# Tuning a nanobody against a Wolbachia repeat protein

The target was a tetratricopeptide repeat protein from Wolbachia.

Target sequence: MITRKKKTLLERALPISEKHYGPDYFEVAAILTNLSSSYGTLGNHNKQKELLERTLTIKEKHYGPDHFEVARTLANLGNSYRALGTPQKAKELLERALPVLRTCLKSS

Starting nanobody, numbered sequentially along the chain: EVQLVESGGGLVQAGGSLRLFCAASGFTVSDYIMAWLRQAPGKRREWVALIFELGLTVYADSVKDRFTISRDNAKNTVSLQMNSLKPEDTAIYFCARVQPFGKILWGQGTQVTVSS

A model of the two together, with the target as the first chain:
């Protein structure tokens, strides 16, 4: 129930955010990330993957490829690929993400 | 108020097992990357295990296949099962929330001592 209600609210917020900020703005990426989580919890891993791929494109353009937020999205996208039965793609994405995440954990 | 409280540490013989717990309050653990880190005497803090928002887990090579990070969303806890413990696993273990832009929220830590 909470997941379904959260999904519905996010689906209503997305077009409003896109219209106000433009489709490539960071606020849109935040909504896409949360929506992807809701779809994953509901078992729709294909939709989750699609939303995270779009999220990744926005974040790479905004932050560059080596930013923590890009690495975070790569890891979550890898999980969606694993759920869809493509573990080699998941491994590739995680190998790209891990150095950035390790650097983050070493700084306090 | 956001807090992380670790427990479950102690003294254990080499080859033994321990389970560490991290109780989180003020936030939902599944909304963040959660981690266990450790700091051995005289060494830098090192990451041990991560669990991502969507459930993917990653381990340091030194603990892979011996340690398991897990999450109980109903209890809002993160745990670390440590098997086949070695003296080099002796450290203070910290639960951490990984925040945007790489900032990390730490717990106080729990001591694990592995005797030979």
């Amino acid at each position: 129930m909470i997941t379904r209600k959260k999904k519905t609210l996010l689906e209503r917020a997305l077009p409003i955010s896109e219209k106000h900020y433009g489709p490539d703005y960071f606020e849109v990426a935040a909504i896409l990330t949360n929506l992807s989580s809701s779809y994953g919890t509901l078992g729709n891993h294909n939709k989750q993957k699609e939303l995270l791929e779009r999220t990744l494109t926005i974040k790479e353009k905004h932050y560059g490829p080596d930013h923590f937020e890009v690495a975070r999205t790569l890891a979550n996208l890898g999980n969606s690929y694993r759920a869809l039965g493509t573990p080699q793609k998941a491994k590739e994405l995680l190998e790209r993400a891990l150095p950035v995440l390790r650097t983050c954990l070493k700084s306090s | 108020e956001v807090q992380l409280v670790e427990s479950g540490g102690g003294l254990v013989q080499a080859g033994g097992s321990l389970r560490l717990f991290c109780a989180a309050s003020g936030f939902t653990v599944s909304d963040y990357i959660m981690a266990w880190l450790r700091q051995a005497p005289g060494k830098r803090r090192e990451w041990v295990a991560l669990i991502f928002e969507l459930g993917l887990t990653v381990y340091a090579d030194s603990v892979k296949d011996r340690f398991t990070i897990s999450r109980d969303n109903a209890k809002n806890t993160v745990s670390l099962q440590m098997n086949s413990l070695k003296p080099e696993d002796t450290a203070i273990y910290f639960c951490a929330r990984v925040q945007p832009f790489g900032k990390i929220l730490w717990g106080q830590g729990t001591q694990v001592t592995v005797s030979s």

All structures and binding effects described here were computed, and none was measured in an experiment.

## The CDR2 face and its neighbors

The first trial made the nanobody swaps Phe52Trp/Phe101Gln/Gly102Trp, and it underperformed the starting design in silico. Originally, Phe52 in CDR2 rested against the target's Ala75 and Leu101. In CDR3, Phe101 lay on the target's Tyr63 and His67, while Gly102 grazed its Phe68 and Cys104. The variant could not be placed reliably on the target, so there were no new contacts to show which swap was responsible. The starting design remained the baseline, the best design so far.

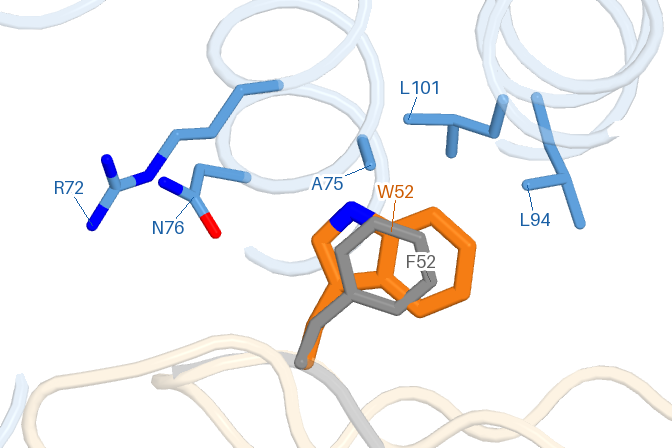
Phe52Trp is shown near target Arg72, Ala75 and Leu101, with the old side chain in gray, the new one in orange and target residues in blue. Throughout, dashed lines are the polar contacts of just the one model drawn; the discussion ignores those that don't recur across predictions.

Trial 2, Leu54Phe/Leu56Gly/Val98Leu, was computed to be about neutral. In CDR2, Leu54 had touched the target's Ser37, Asn76 and Asn79, with a hydrogen bond from its backbone to Asn79. Phenylalanine traded Ser37 for Ala75 and lost that bond, while glycine gave up Leu56's contacts with target Asn79 and Leu94. In CDR3, Leu98 kept valine's contact with target Phe68 and also reached Leu105. Gains and losses may have canceled, and the baseline stood.

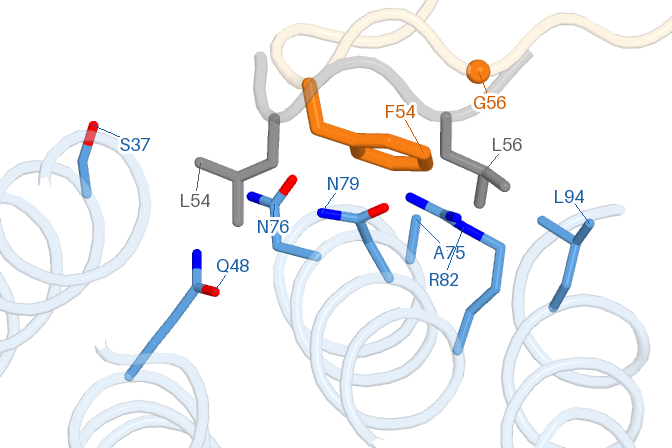
Leu54Phe and Leu56Gly are shown with target Ser37, Ala75, Asn76, Asn79 and Leu94.

Next came Phe52Met/Val58Trp/Ile104Val, which the calculation disfavored. In the baseline, Phe52 met the target's Ala75 and Leu101, Val58 in CDR2 met its Leu94 and Leu98, and Ile104 in CDR3 met its Leu105. The replacements were still hydrophobic but differently shaped, which may have spoiled the fit to this leucine-rich surface. No dependable model of the complex emerged to test that idea, and the swaps were dropped.

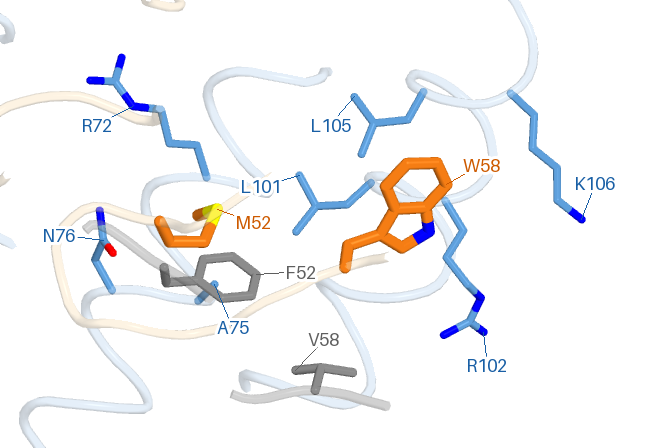
Phe52Met and Val58Trp are shown with target Ala75, Leu101, Arg102 and Leu105.

Trial 4 made Phe52Trp alone, and the result was a predicted loss. Where phenylalanine had sat against target Ala75 and Leu101, tryptophan left the binding arrangement uncertain. Its larger indole ring may have been too bulky for the space against the target's helices. This swap could thus have accounted for the first trial's result, although its companions there were not necessarily harmless.

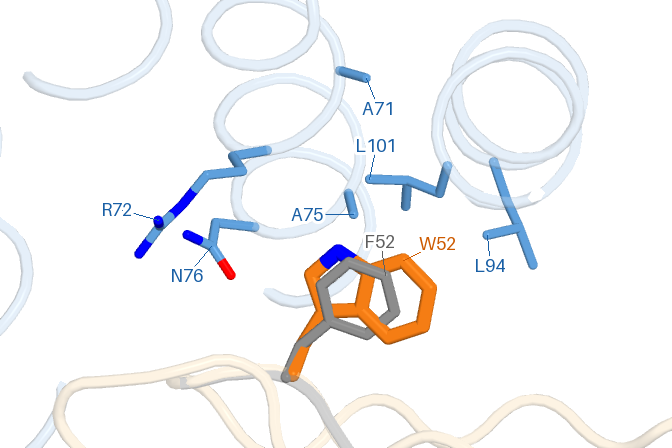
Phe52Trp is shown among target Ala71, Arg72, Ala75, Asn76, Leu94 and Leu101.

Leu54Ile/Gly55Arg/Phe101Leu, the fifth trial, was computed to be unfavorable. It put a beta-branched residue where Leu54 had met target Ser37, Asn76 and Asn79, and removed the ring that lay on target Tyr63 and His67. Gly55 had made no lasting contact, but glycine can permit loop shapes that are harder for arginine to adopt. With no trustworthy placement of the variant, the cause stayed unresolved, and the baseline was retained.

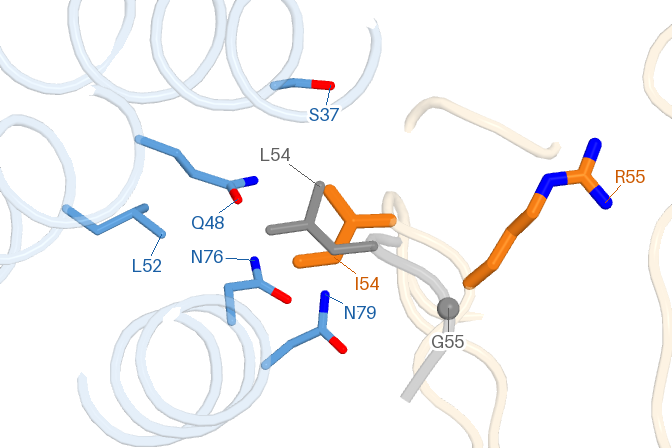
Leu54Ile and Gly55Arg are shown with target Ser37, Gln48, Asn76 and Asn79.

## Around the target's Phe68 and Arg72

Trial 6, Gln99Gly in CDR3, left predicted binding essentially unchanged. Glutamine had only brushed target Phe68, and glycine made similarly faint contact with Phe68 and Arg72. The side chain appeared to contribute little here, and the swap was not adopted.

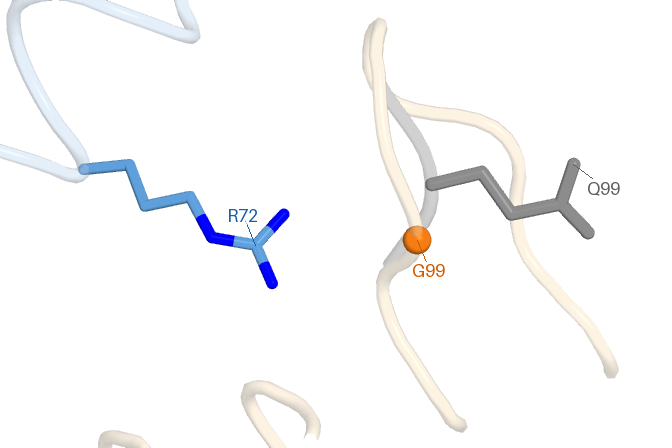
Gln99Gly is shown beside target Arg72.

Tyr32Phe/Glu53Asp/Phe101Met followed and came out level with the baseline in silico. In CDR2, Asp53 lost glutamate's packing against target Arg72 but preserved both the salt bridge to it and the hydrogen bond to target Asn76. That suggested the carboxylate mattered more than the length of its arm. Phe32 in CDR1 lost tyrosine's light touch on Arg72, and Met101 found no steady partner in place of target Tyr63 and His67. None of these swaps was carried forward.

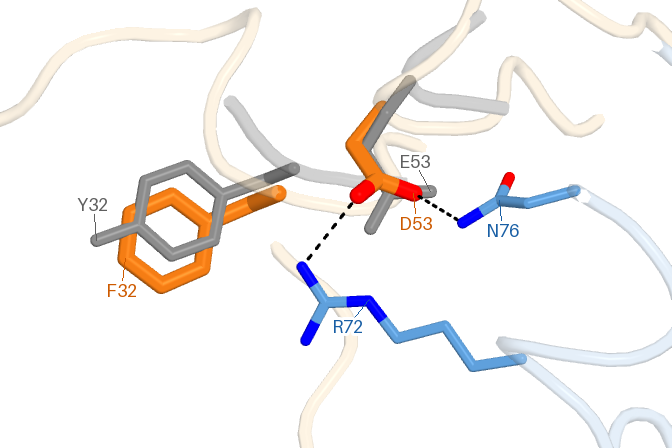
Glu53Asp and Tyr32Phe are shown with target Arg72 and Asn76.

In trial 8, Phe101Ile alone made no appreciable difference to the calculation. Isoleucine merely skimmed target His67, whereas phenylalanine had leaned on both His67 and Tyr63. This aromatic contact therefore seemed dispensable, however convincing it looked in the model. The starting design stayed as the baseline.

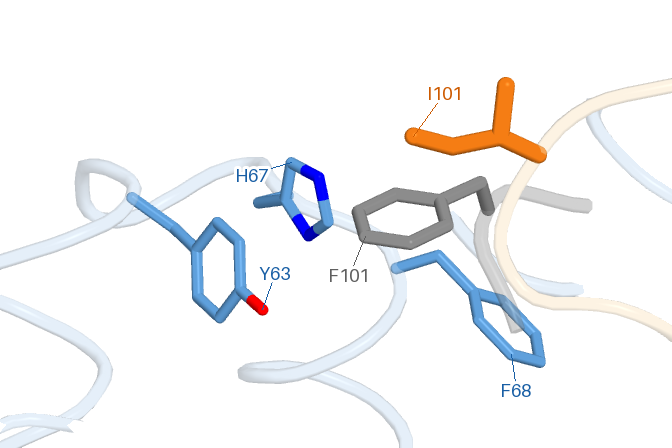
Phe101Ile is shown with target Tyr63, His67 and Phe68.

## Position 54 and the target's polar patch

Trial 9 combined Leu54Gln/Phe101Ile/Ile104Thr and produced a large predicted gain. Like leucine, Gln54 lay against target Ser37 and Asn76, but its amide also formed hydrogen bonds to the target's Ser36 and Gln48. Its backbone now bonded to Asn76 as well as Asn79. An amide can both donate and accept hydrogen bonds, which plausibly suited this polar patch better than a hydrocarbon did.

CDR3 changed partners too. Ile101 settled on target Thr103, and Thr104 exchanged isoleucine's packing on target Leu105 for a hydrogen bond to the backbone of Cys104. Elsewhere, the nanobody's Val98 and Pro100 gained contacts with target Leu105 and Phe68, respectively, while its Ile33, Leu50 and Glu53 lost some packing. This trial alone could not divide the credit, and all three swaps entered the new baseline.

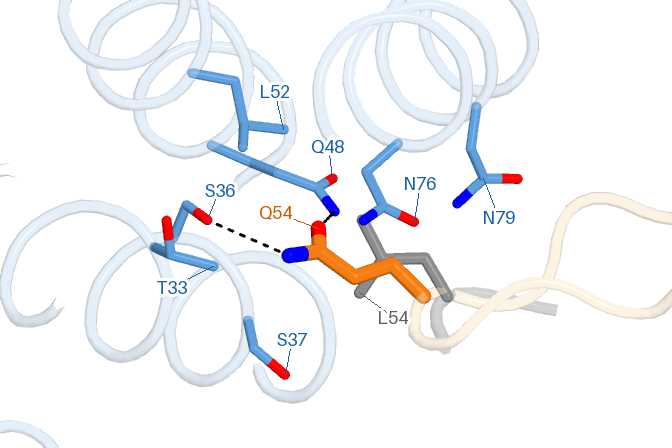
Leu54Gln is shown with target Ser36, Ser37, Gln48, Asn76 and Asn79.

Against that baseline, Phe52Asn/Gln54Ser/Leu56Ile was strongly disfavored by the calculation. Phe52 had covered the target's Ala75, Leu94 and Leu101, whereas Asn52 hardly reached its Ala75 and Asn76. Ser54 bonded to target Asn76 but lost the links to Ser36 and Gln48. Ile56 still touched target Asn79, without leucine's backbone bond to it or its packing on Ala75 and Leu94. The damage was probably shared across CDR2, and the swaps were discarded.

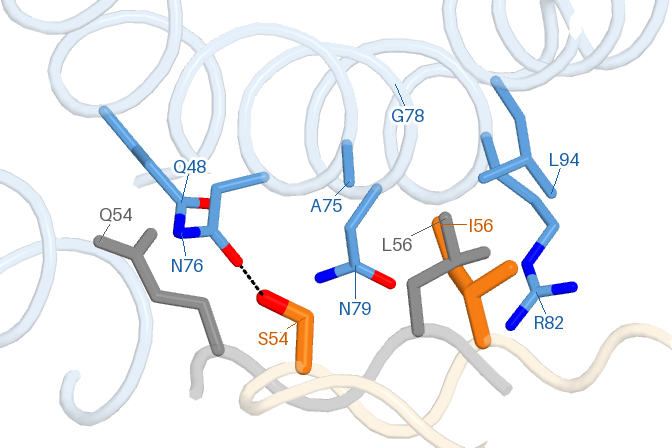
Gln54Ser and Leu56Ile are shown with target Gln48, Ala75, Asn76, Asn79 and Leu94.

Trial 11 was the single swap Gln54Gly, which was expected to reduce affinity. Glutamine's hydrogen bonds and packing disappeared, leaving only a glancing contact with target Asn79. Even the backbone bonds went, suggesting that the side chain had helped hold the loop in place.

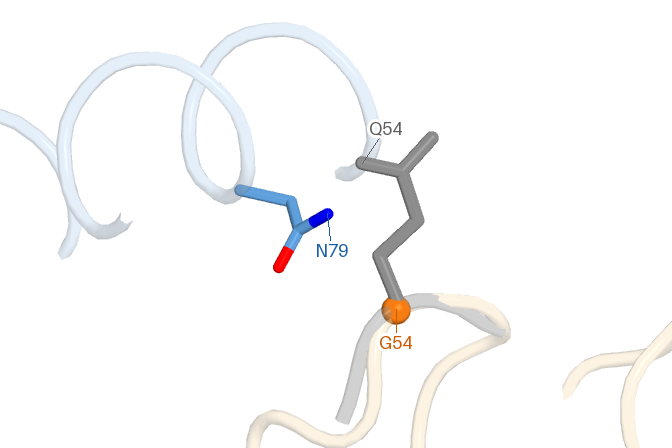
Gln54Gly is shown near target Asn79, with the old binder laid onto the new pose.

Gln54Leu, in trial 12, restored the original residue and underperformed in silico. Leucine still rested on target Ser37 and Asn76, but the bonds to Ser36 and Gln48 were gone, as were those from the nanobody's backbone at this position. Because Ile101 and Thr104 stayed in place, the comparison isolated a contribution from glutamine. Filling the space was apparently less useful than also pairing with its polar groups, and Gln54 was kept.

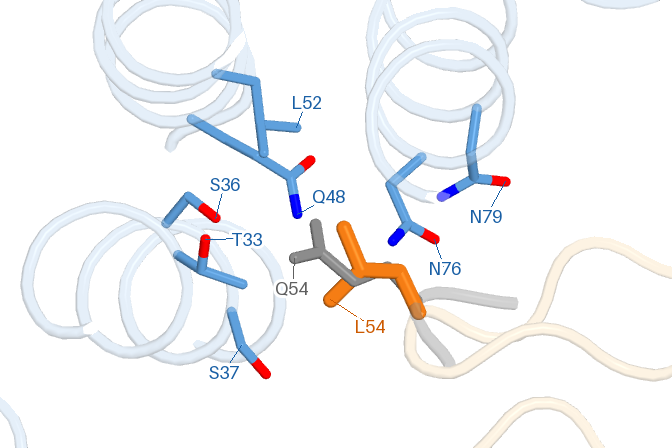
Gln54Leu is shown with target Ser36, Ser37, Gln48, Asn76 and Asn79.

## The loops across the target's helices

With Phe52Val, trial 13 outperformed the baseline in silico. The smaller side chain kept target Ala75, released Leu94 and Leu101, and picked up Asn76. Around it, the nanobody's Ile33 shifted from target Phe68 to Arg72, and its Ala35 gained a contact with target Leu105 as its Trp47 lost one. The interface may have settled differently around valine, though these exchanges did not clearly explain the improvement. Val52 joined the baseline.

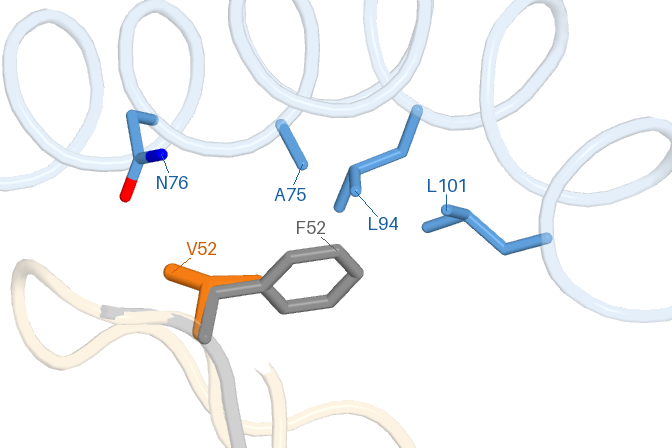
Phe52Val is shown with target Ala75, Asn76, Leu94 and Leu101.

Val58Thr came next and was predicted to have little effect. Threonine resembles valine in shape, with a hydroxyl in place of a methyl group. It stayed on target Leu94 and let go of Leu98, while the nanobody's Leu56 gained contact with target Gly78. The position seemed to tolerate some polarity, but the baseline kept valine.

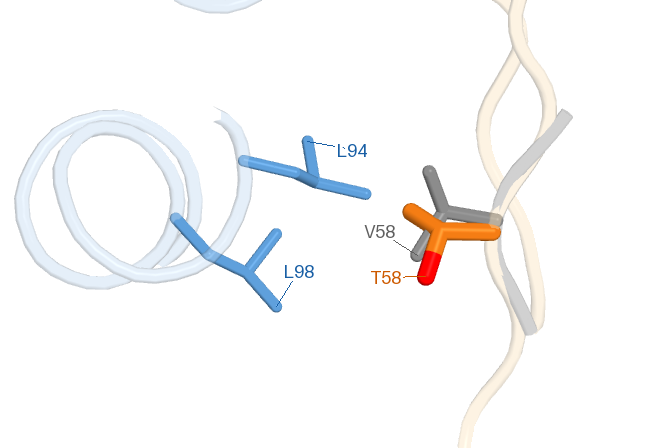
Val58Thr is shown with target Leu94 and Leu98.

The calculation was indifferent to Asp31Glu, the CDR1 swap of trial 15. Both residues formed a hydrogen bond to target Arg72 through their backbone, which likely explained why lengthening the acidic side chain changed so little. Asp31 was retained.

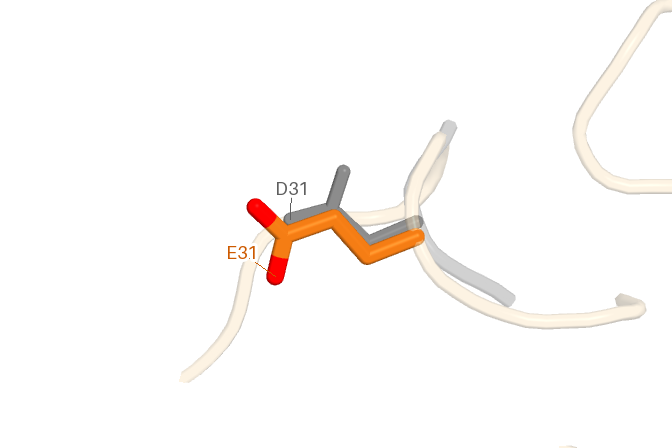
Asp31Glu is shown with no target residue close enough to be drawn.

Trial 16 introduced Gln54Ser/Leu56Asn/Thr104Val and brought a large predicted loss. Ser54 maintained bonds to target Asn76 and Asn79 but no longer reached Ser36 or Gln48. Asn56 formed hydrogen bonds to target Arg82 and the backbone of Ala75, while giving up leucine's packing on Arg82 and Leu94 and its backbone bond to Asn79. Val104, lacking a hydroxyl, lost the bond to target Cys104 and touched Ser108 instead. The new polar contacts apparently could not make up for what was removed, and the baseline held.

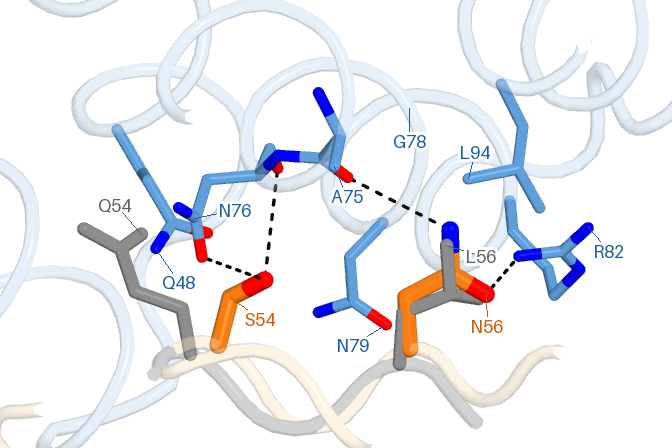
Gln54Ser and Leu56Asn are shown with target Gln48, Ala75, Asn76, Asn79, Arg82 and Leu94.

Val52Phe/Val58Thr/Gln99Gly, in trial 17, was computed to be favorable and became the baseline. The restored Phe52 left target Asn76 and again spanned Ala75, Leu94 and Leu101. Thr58 kept target Leu94 but not Leu98, and Gly99, like glutamine, only grazed target Phe68 and Cys104. The nanobody's Ile33 and Leu56 regained target Phe68 and Ala75, respectively, while its Ala35 lost Leu105.

Tried singly on earlier baselines, Val58Thr and Gln99Gly had been neutral, and valine had outperformed phenylalanine at position 52 in silico. The effects therefore seemed to depend on one another, in a way the contacts did not explain.

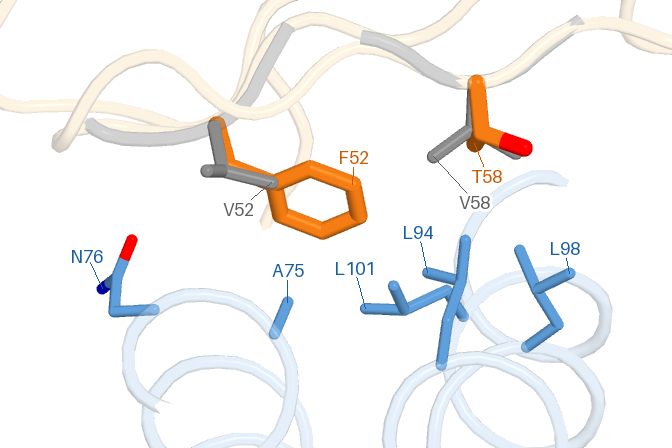
Val52Phe and Val58Thr are shown with target Ala75, Asn76, Leu94, Leu98 and Leu101.

## The interface as a whole

The design from trial 17 was the best overall, with a confidently modeled interface and a large predicted gain over the start. Its net changes were Leu54Gln/Val58Thr/Gln99Gly/Phe101Ile/Ile104Thr.

Final nanobody: EVQLVESGGGLVQAGGSLRLFCAASGFTVSDYIMAWLRQAPGKRREWVALIFEQGLTTYADSVKDRFTISRDNAKNTVSLQMNSLKPEDTAIYFCARVGPIGKTLWGQGTQVTVSS

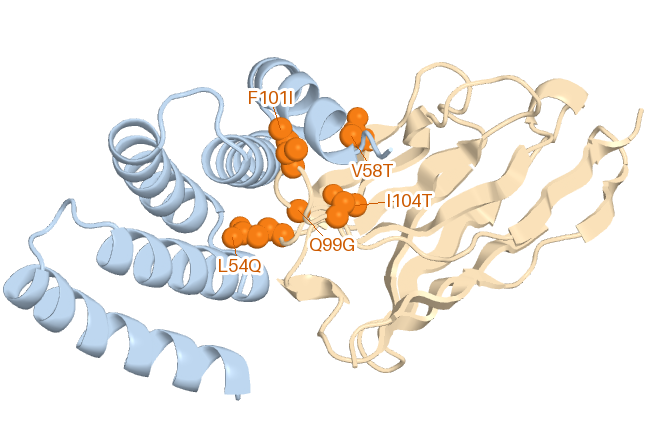
The whole final complex is shown with the target in pale blue, the binder in pale orange and the side chains that differ from the start as orange spheres.

The predictions most clearly favored glutamine at binder position 54, long and polar enough to bond with target Ser36 and Gln48 while its backbone engaged Asn76 and Asn79. Beside it, the favored designs kept an acidic residue at 53 for target Arg72, and leucine at 56 against target Asn79 and Leu94. Position 52 did best with a hydrophobic side chain, phenylalanine or valine depending on context, and 58 accepted valine or threonine.

In CDR3, the predictions favored designs with Ile101 near target Thr103 and Thr104 bonded to the backbone of target Cys104, though neither swap was shown to help alone. The binder's Val98 and its framework residues Leu37, Trp47 and Trp106 gave target Leu105 a hydrophobic surround in the final model.

The calculations argued against tryptophan at 52 and against glycine or leucine at 54. Serine at 54 and asparagine at 52 or 56 also looked risky, although they appeared only alongside other swaps. Overall, the predictions favored a binder that reached the target's polar patch with hydrogen bonds and covered its neighboring leucines with hydrophobic side chains, without excess bulk at position 52.